# Side-chain requirements of an antibody Fv directed at CheW

The site addressed on the bacterial chemotaxis protein CheW posed a mixed chemical problem. Acidic side chains, arginines, exposed backbone and nonpolar patches lay close together, so a binder had to cover hydrocarbon without leaving polar groups unpartnered. All structures and changes in binding described here were computed from modelled interfaces, and none was measured.

Target sequence: MAETTNLQLCSFQLADATFGLDTMLVQEIIKVPDITKVYLAPKEITGIINLRGKIVTIIDLAIKLELTTEVEMTNRKIIIVESQEEHFGLVVDNINDVIHIDGEELDAAPSNVRVAQSRFISGVFRDNEQLIAILNLNEVINPAEKKTE

Starting Fv: VH: QVHLVQSGSELKKPGASVKVSCKASGYSISSGAMKWVRQAPGQGLEWMGWINALRDLQAYAQGFTGRFVFSLDTSVDTAFLEISSLKTEDTGIYYCATSIVDLDLRFLDDATTPFVWGRGTLVTVSS VL: QSVLTQPPSASGTPGQSVNISCSGSSSNIGAYDVYWYQQLPGTAPKLLIYRNKPASSGVPDRFSGSKSDTSASLAISGLRSEDEADYYCATYDKSLSLSLFGGGTKLTVL

Predicted starting complex, target first:
Amino acid sequence: MAETTNLQLCSFQLADATFGLDTMLVQEIIKVPDITKVYLAPKEITGIINLRGKIVTIIDLAIKLELTTEVEMTNRKIIIVESQEEHFGLVVDNINDVIHIDGEELDAAPSNVRVAQSRFISGVFRDNEQLIAILNLNEVINPAEKKTE
Amino acid sequence: QVHLVQSGSELKKPGASVKVSCKASGYSISSGAMKWVRQAPGQGLEWMGWINALRDLQAYAQGFTGRFVFSLDTSVDTAFLEISSLKTEDTGIYYCATSIVDLDLRFLDDATTPFVWGRGTLVTVSS
Amino acid sequence: QSVLTQPPSASGTPGQSVNISCSGSSSNIGAYDVYWYQQLPGTAPKLLIYRNKPASSGVPDRFSGSKSDTSASLAISGLRSEDEADYYCATYDKSLSLSLFGGGTKLTVL
Repeated sequence: MAETTNLQLCSFQLADATFGLDTMLVQEIIKVPDITKVYLAPKEITGIINLRGKIVTIIDLAIKLELTTEVEMTNRKIIIVESQEEHFGLVVDNINDVIHIDGEELDAAPSNVRVAQSRFISGVFRDNEQLIAILNLNEVINPAEKKTE
Repeated sequence: QVHLVQSGSELKKPGASVKVSCKASGYSISSGAMKWVRQAPGQGLEWMGWINALRDLQAYAQGFTGRFVFSLDTSVDTAFLEISSLKTEDTGIYYCATSIVDLDLRFLDDATTPFVWGRGTLVTVSS
Repeated sequence: QSVLTQPPSASGTPGQSVNISCSGSSSNIGAYDVYWYQQLPGTAPKLLIYRNKPASSGVPDRFSGSKSDTSASLAISGLRSEDEADYYCATYDKSLSLSLFGGGTKLTVL
């Protein structure tokens, strides 16, 4: 039975790269609404929104991962996720299809000069002509920087 | 600079247990899957299974369910293979292996995937 | 018996070309990339071929792979004595949800 080894990923674009996020972590996907700026927040925190009574912190994922995108904010999307009863919104360039992968087929992401990027990646999936970096959500929503080893 | 350093040879009697370690450097073992391979004396390579930290997934090939247990300690970047109730037919070399994508996330179109193996751990089970 | 079938042996003389076959099915070779490993006596396996090409700059260009339908082949041109080793094909099998190795081919350079 393959269910215990199989993953469904929400695939998305950010800059010139394809990313994936475990669909079990995704609450919904919305268009970018008016965002309330938060005083003194880190640069990757775009602000907050009120989503049906819940306060959602909005993270500019491109800024967090130190990527440059040419997609206008009005054309971007927000992936709403939940962690430990808190809600976060991840700003991404566009949403792709759901894909299915086997957990064995994950490649490791080595440390490099851009160590911060590798800590945000739980693995890399290859499918013929497609390379997908799987997002480590816990590291992305963590406001404290980690020391590289 | 990715390396997998395995623990040293083990000599055991039938019925004992052994725990083989595989320490990774140059990446975090919370990334990707660690695979285990057995090679009995004079035989070919035998896929045993894999483990990764993503949703704590692991799978074992037929013949390796039960007495063989994979585990990870991400705090010290070390994977483990534990074999309980050792039998003489468990004698062999046990390898850990992982595939690494050598890429910059900004330039994903020409990734080369080196496959990294440990040097192997000889486990000898004799009466 | 191995799901991926390789000839148990192959041979050639220096300078010749040799092909090592690997036969599988639609659930493995027909659907996934094939890897080739070289194992020199007394050493760990080394990844030789990924996606039909040398896996690293340390692998000579005279090594190459190909696949068609449910079969794969490792080609070694300009055979040298240091190529004498065991060679394994490997791939993923969707129906078994497992990676597979072929039974191995012992290459002798005469």

Residues were numbered sequentially along each chain. Each candidate was built on and compared with the reference, the most favorable design at that point.

## 1. Heavy-chain I100V and light-chain Y32S/N52G

Introducing heavy-chain I100V and light-chain Y32S/N52G raised the predicted affinity. In CDR-H3, valine lay against target A108 and P110 as isoleucine had, with one carbon fewer. Light-chain S32 gave up the tyrosine's marginal contact with target E105, and position 52 had no stable contact before or after. The contacts did not explain the gain. This candidate became the reference.

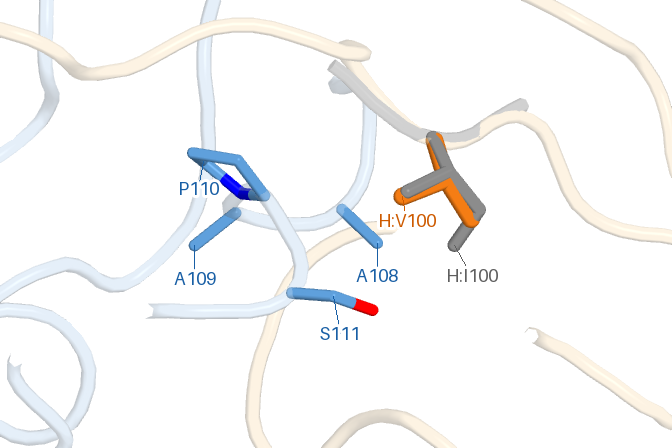
Heavy-chain I100V beside target A108 and P110, with the old side chain gray, the new one orange and target residues blue. These views use one predicted model apiece and draw its polar contacts as dashes; some don't hold up in repeat predictions, and the text doesn't count them.

## 2. Heavy-chain L103F/D109N

The heavy-chain L103F/D109N change helped predicted binding. In CDR-H3, L103 had only grazed target P110, whereas phenylalanine rested against A109, P110, I121 and V124. N109 came lightly against target Q130 and L131, and heavy-chain L105 and L108 gained contacts with target F19, Q117 and A17. The larger ring plausibly covered the nonpolar patch more fully, although its effect was not isolated. Both mutations were carried forward.

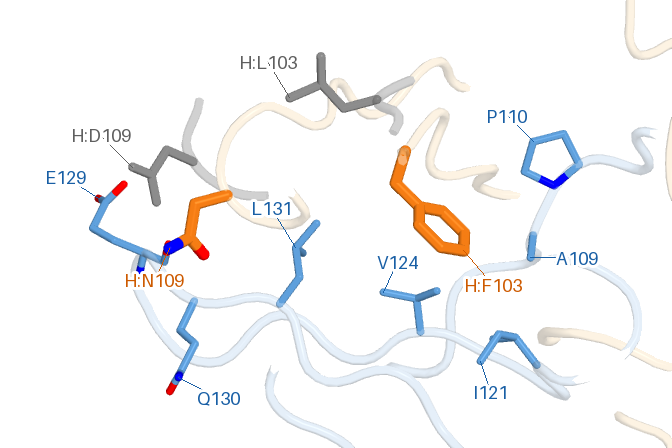
Heavy-chain L103F/D109N with target A109, P110, I121, V124, Q130 and L131.

## 3. Heavy-chain G26L and light-chain L98K/S99N

With heavy-chain G26L and light-chain L98K/S99N, the predicted result was a large loss of binding. No reliable complex emerged, so only the former contacts could be read. G26 in CDR-H1 had formed a backbone hydrogen bond with target S111. In CDR-L3, L98 had brushed target E104, and S99 had hydrogen-bonded to it through both backbone and side chain. Either polar anchor may have been disturbed. The reference was retained.

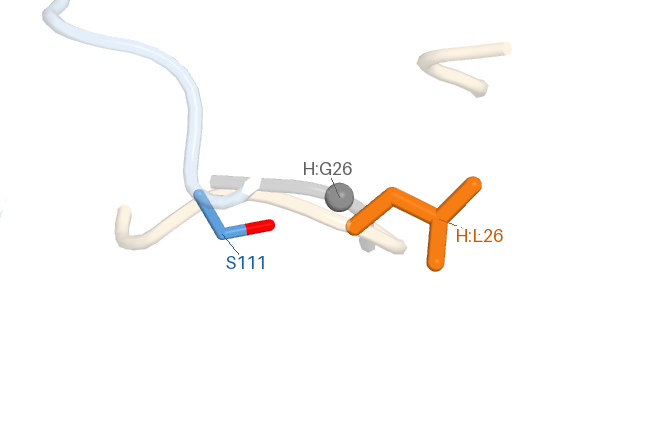
Heavy-chain G26L beside target S111.

## 4. Heavy-chain Q58I/F107N

Introducing heavy-chain Q58I/F107N left the predicted affinity about the same. Q58 in CDR-H2 had skimmed target E3 and T5, and isoleucine skimmed only T5. Position 107 in CDR-H3 had no persistent contact as either residue. Both positions appeared peripheral, which would explain their tolerance of a change in polarity. Neither mutation was kept.

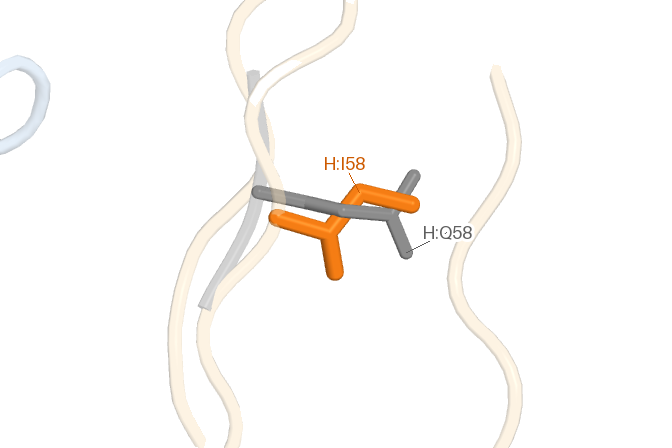
Heavy-chain Q58I, with no target residue near enough to be drawn.

## 5. Heavy-chain L54V/F107N

The heavy-chain L54V/F107N change was roughly neutral for predicted binding. Valine preserved the leucine's contacts from CDR-H2 to target L7 and L106, suggesting that a shorter aliphatic group sufficed, and position 107 again stayed clear. Hydrogen bonds from heavy-chain T113 to target R126 and from light-chain S97 to target D102 disappeared without evident net cost. The reference stood.

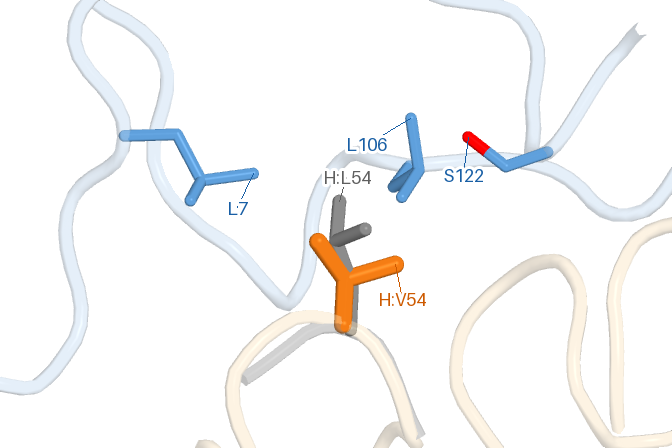
Heavy-chain L54V with target L7, L106 and S122.

## 6. Heavy-chain L54R/L108I

Heavy-chain L54R/L108I brought a large predicted loss of binding. The complex could not be modelled with confidence. L54 had sat against target L7 and L106, and L108 in CDR-H3 against A17. A long, charged arginine was probably ill suited to the two leucines, though the altered branching at 108 may also have contributed. The candidate was discarded.

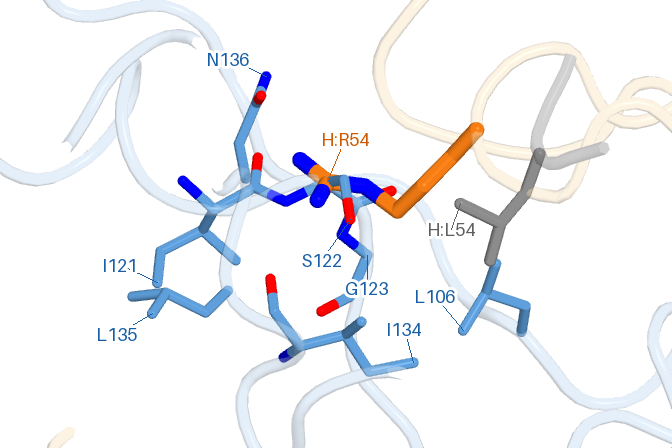
Heavy-chain L54R, laid onto the reference pose, near target L106, I121, S122 and G123.

## 7. Heavy-chain G32R/W50R and light-chain Y50Q

Introducing heavy-chain G32R/W50R and light-chain Y50Q sharply lowered the predicted affinity. No dependable pose was obtained. G32 in CDR-H1 had lain close to target L106–A108, S122 and G123, perhaps leaving little room for a side chain. W50 in CDR-H2 had covered target G103 and E104 and hydrogen-bonded to the latter, while light-chain framework Y50 had bonded to target R126. Added positive charge for this acidic region evidently did not offset the disruption, and the reference was kept.

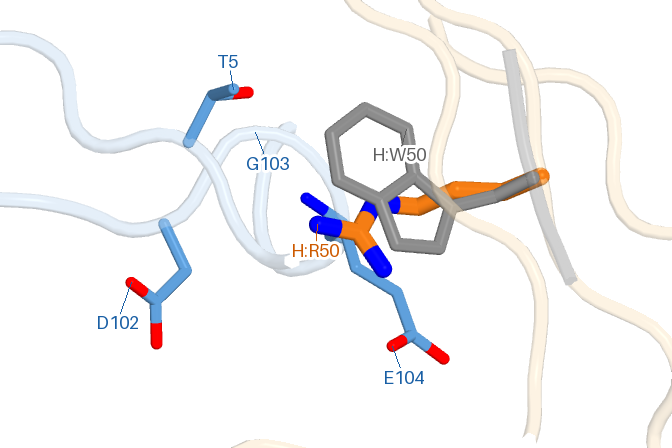
Heavy-chain W50R, superposed on the reference pose, with target T5, D102, G103 and E104.

## 8. Heavy-chain G32L and light-chain S97M

The combined heavy-chain G32L and light-chain S97M change hurt predicted binding severely. L32 made no lasting contact, and neighboring A33 lost both its contact with target E104 and its backbone hydrogen bond to L106. Heavy-chain T113 also released target R126. In CDR-L3, M97 traded a hydrogen bond to target D102 for contact with A2. Because candidate 5 had tolerated losing the T113 and S97 bonds, bulk at position 32 was the likelier cause. Neither mutation was adopted.

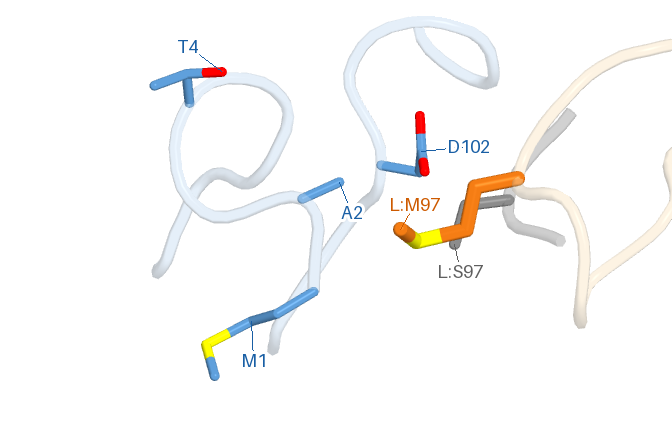
Light-chain S97M with target M1, A2, T4 and D102.

## 9. Heavy-chain A33L/N52S and light-chain R51N

With heavy-chain A33L/N52S and light-chain R51N, a loss of binding was predicted. L33 still met target E104 but lacked the backbone bond to L106. In CDR-H2, the shorter S52 lost the asparagine's hydrogen bond to the target G103 backbone. In CDR-L2, N51 removed a like-charge approach to target R126, but also a salt bridge to E129 and a bond to the N128 backbone. The lost polar pairings probably outweighed that relief. The reference was unchanged.

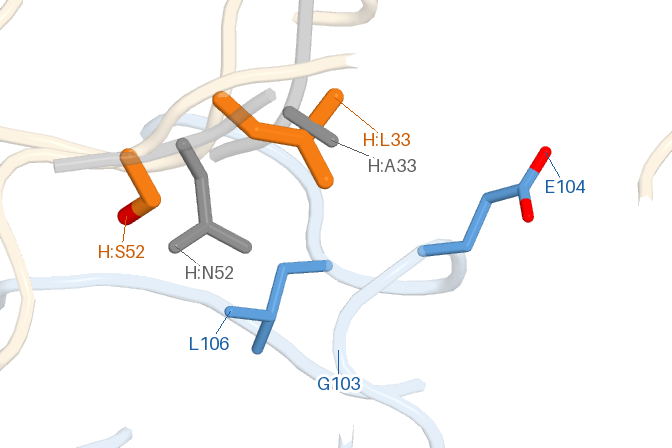
Heavy-chain A33L/N52S with target G103, E104 and L106.

## 10. Heavy-chain L54V/P114E

Introducing heavy-chain L54V/P114E increased the predicted affinity. V54 again contacted target L7 and L106, while CDR-H3 position 114 had no stable contact as proline or glutamate. Heavy-chain S31, F103 and L105 gained target A108, S118 and L67, respectively, although F103 left P110 and the same hydrogen bonds lapsed as in candidate 5. Since L54V had been neutral alongside F107N, P114E may have acted indirectly through loop shape. This candidate became the reference.

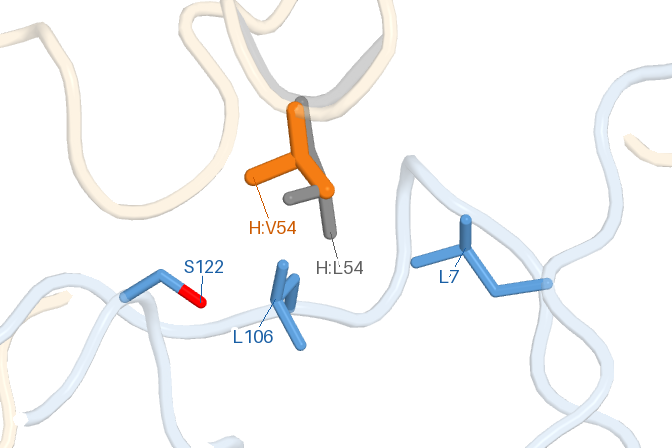
Heavy-chain L54V alongside target L7, L106 and S122.

## 11. Heavy-chain D104T and light-chain Y92L

The heavy-chain D104T and light-chain Y92L change weakened predicted binding. In CDR-L3, Y92 had spanned target D102, E104 and E105 and hydrogen-bonded to D102. Leucine lost that bond and the E104 contact, possibly because it lacked the ring's broad face. In CDR-H3, T104 gave up a slight contact with target Q117. A new salt bridge from light-chain K94 to target E105 did not compensate, and the mutations were dropped.

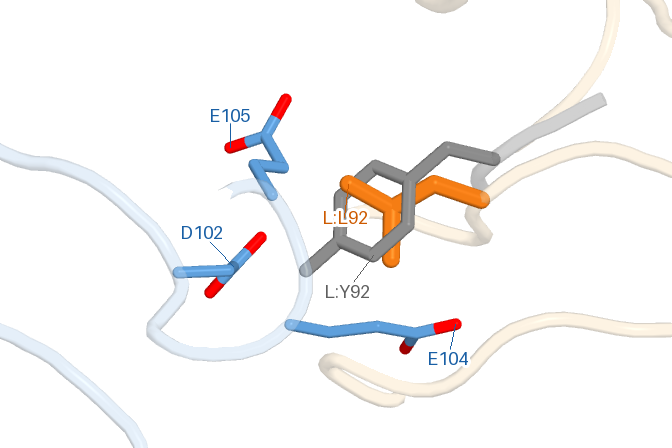
Light-chain Y92L with target D102, E104 and E105.

## 12. Heavy-chain G26N/D104K/L108I

Heavy-chain G26N/D104K/L108I produced a predicted loss of binding. N26 only skirted target P110–N112 and lacked the backbone bond to S111, perhaps because that geometry required glycine's flexibility. K104 left target Q117, and heavy-chain L105 lost its backbone bond to the same residue. I108 kept target A17 and L131 but exchanged I132 for A133. A pose persisted despite L108I, pointing to L54R as an added liability in candidate 6. The reference was retained.

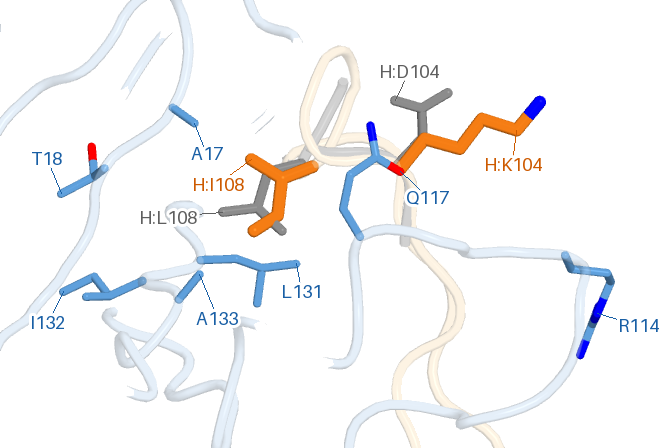
Heavy-chain L108I and D104K with target A17, R114, Q117, L131, I132 and A133.

## 13. Heavy-chain V101P and light-chain S99A

Introducing heavy-chain V101P and light-chain S99A greatly reduced the predicted affinity. In CDR-H3, proline kept the valine's contacts with target D107 and V124 but lost the backbone hydrogen bond to A108, consistent with its lack of an amide hydrogen. Light-chain A99, having no hydroxyl, merely brushed target E104, and its backbone bond was lost too. CDR-H1 also loosened from target A108, P110 and S111. Nonpolar contact apparently could not replace these bonds, and the candidate was set aside.

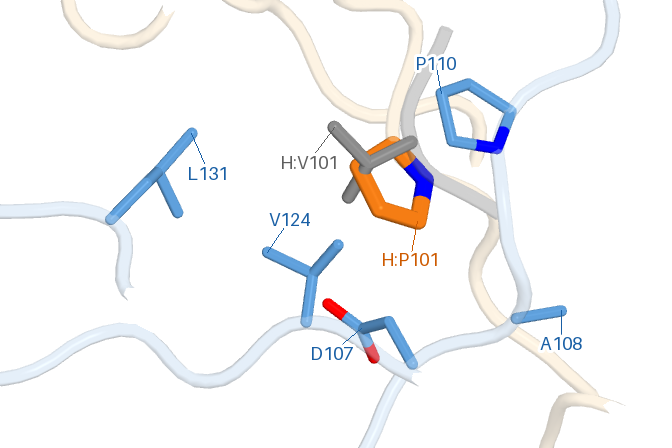
Heavy-chain V101P with target D107, A108, P110 and V124.

## 14. Heavy-chain R55G and light-chain Y92F

The heavy-chain R55G and light-chain Y92F change improved predicted binding. F92 still spanned target D102, E104 and E105 without the hydrogen bond, suggesting, with candidate 11, that the ring mattered more than the hydroxyl. In CDR-H2, G55 surrendered a salt bridge to target D22, contact with M24 and most contact with L7. Meanwhile, heavy-chain S31 bonded to the target S122 backbone, L57 reached N6 and F103 regained P110, so the binder may have settled more closely. Both mutations entered the reference.

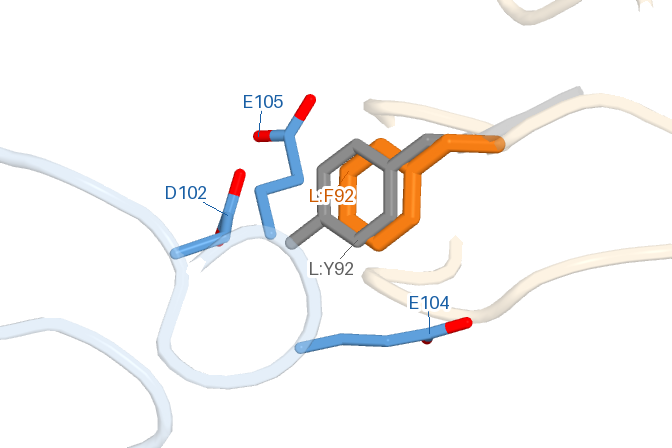
Light-chain Y92F with target D102, E104 and E105.

## 15. Heavy-chain G55D/F103S

With heavy-chain G55D/F103S, the predicted result was a severe loss of binding. D55 placed a negative charge near target D22. S103 only grazed target P110, abandoning the phenylalanine's contacts with A109, S118, I121 and V124, and heavy-chain Y27, S31 and V54 also lost interactions. Repulsion and an uncovered nonpolar patch were both plausible causes. The reference stood.

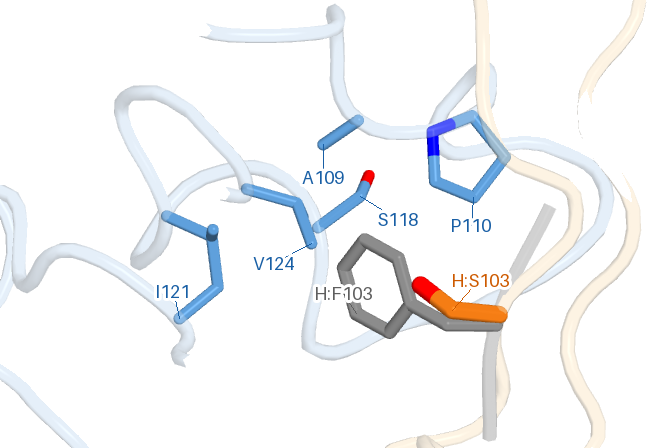
Heavy-chain F103S with target A109, P110, S118, I121 and V124.

## 16. Heavy-chain S31G/N52L

Introducing heavy-chain S31G/N52L lowered the predicted affinity. The pose shifted, and L52 lay against target P110, having lost the asparagine's bond to G103. In CDR-H1, G31 bonded to target S122 through its backbone but gave up A108 and A109, while heavy-chain G26 released target S111. As in candidate 9, the N52 amide may have been needed for the original alignment. Neither mutation was kept.

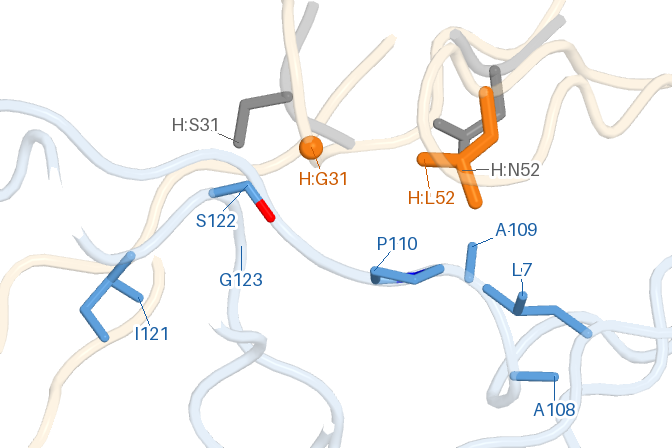
Heavy-chain S31G/N52L with target A108, A109, P110 and S122.

## 17. Heavy-chain S28T/A111G

The heavy-chain S28T/A111G change was about neutral for predicted binding. In CDR-H1, T28 lost a faint contact with target S111. In CDR-H3, G111 replaced slight contacts with target R126 and L131 by a backbone hydrogen bond to R126, while heavy-chain D102 lost its salt bridge to target R114. These small changes may have cancelled. The reference was retained.

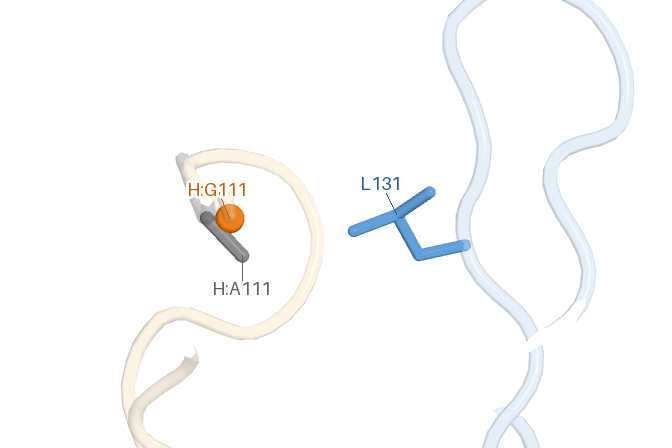
Heavy-chain A111G beside target L131.

## Final design and preferences of the site

Candidate 14 was the best overall, with a confidently modelled interface and far better predicted binding than the start. It carried heavy-chain L54V/R55G/I100V/L103F/D109N/P114E and light-chain Y32S/N52G/Y92F.

Final Fv: VH: QVHLVQSGSELKKPGASVKVSCKASGYSISSGAMKWVRQAPGQGLEWMGWINAVGDLQAYAQGFTGRFVFSLDTSVDTAFLEISSLKTEDTGIYYCATSVVDFDLRFLNDATTEFVWGRGTLVTVSS VL: QSVLTQPPSASGTPGQSVNISCSGSSSNIGASDVYWYQQLPGTAPKLLIYRGKPASSGVPDRFSGSKSDTSASLAISGLRSEDEADYYCATFDKSLSLSLFGGGTKLTVL

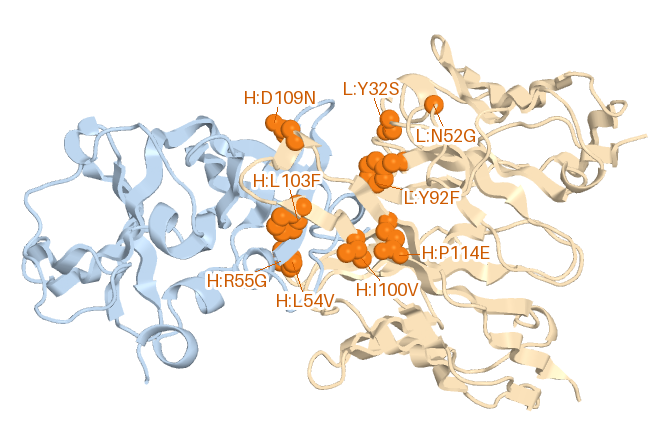
The final complex, with the target pale blue, the binder pale orange and side chains differing from the start as orange spheres.

Because mutations were made in groups, preferences at single positions remained inferences. The predictions favored nonpolar coverage by the heavy chain: phenylalanine at 103 over target A109, P110, I121 and V124, leucine at 105 against F19, L65 and L67, leucine at 108 against A17, L131 and I132, and a modest aliphatic residue at 54 against L7 and L106.

Along target G103–S111, they favored preserving backbone hydrogen bonds from heavy-chain G26, A33 and V101, together with the N52 amide and a glycine at 32. The acidic cluster of target D102, E104 and E105 was best met by aromatic faces, heavy-chain W50 and light-chain F92, and by the hydroxyl of light-chain S99. Light-chain Y50 and R51 supplied partners for target R126 and E129.

The predictions disfavored combinations that enlarged heavy-chain 26, 32 or 33, placed proline at 101, arginine at 54 or an acid at 55, or stripped the ring from heavy-chain 103 or light-chain 92.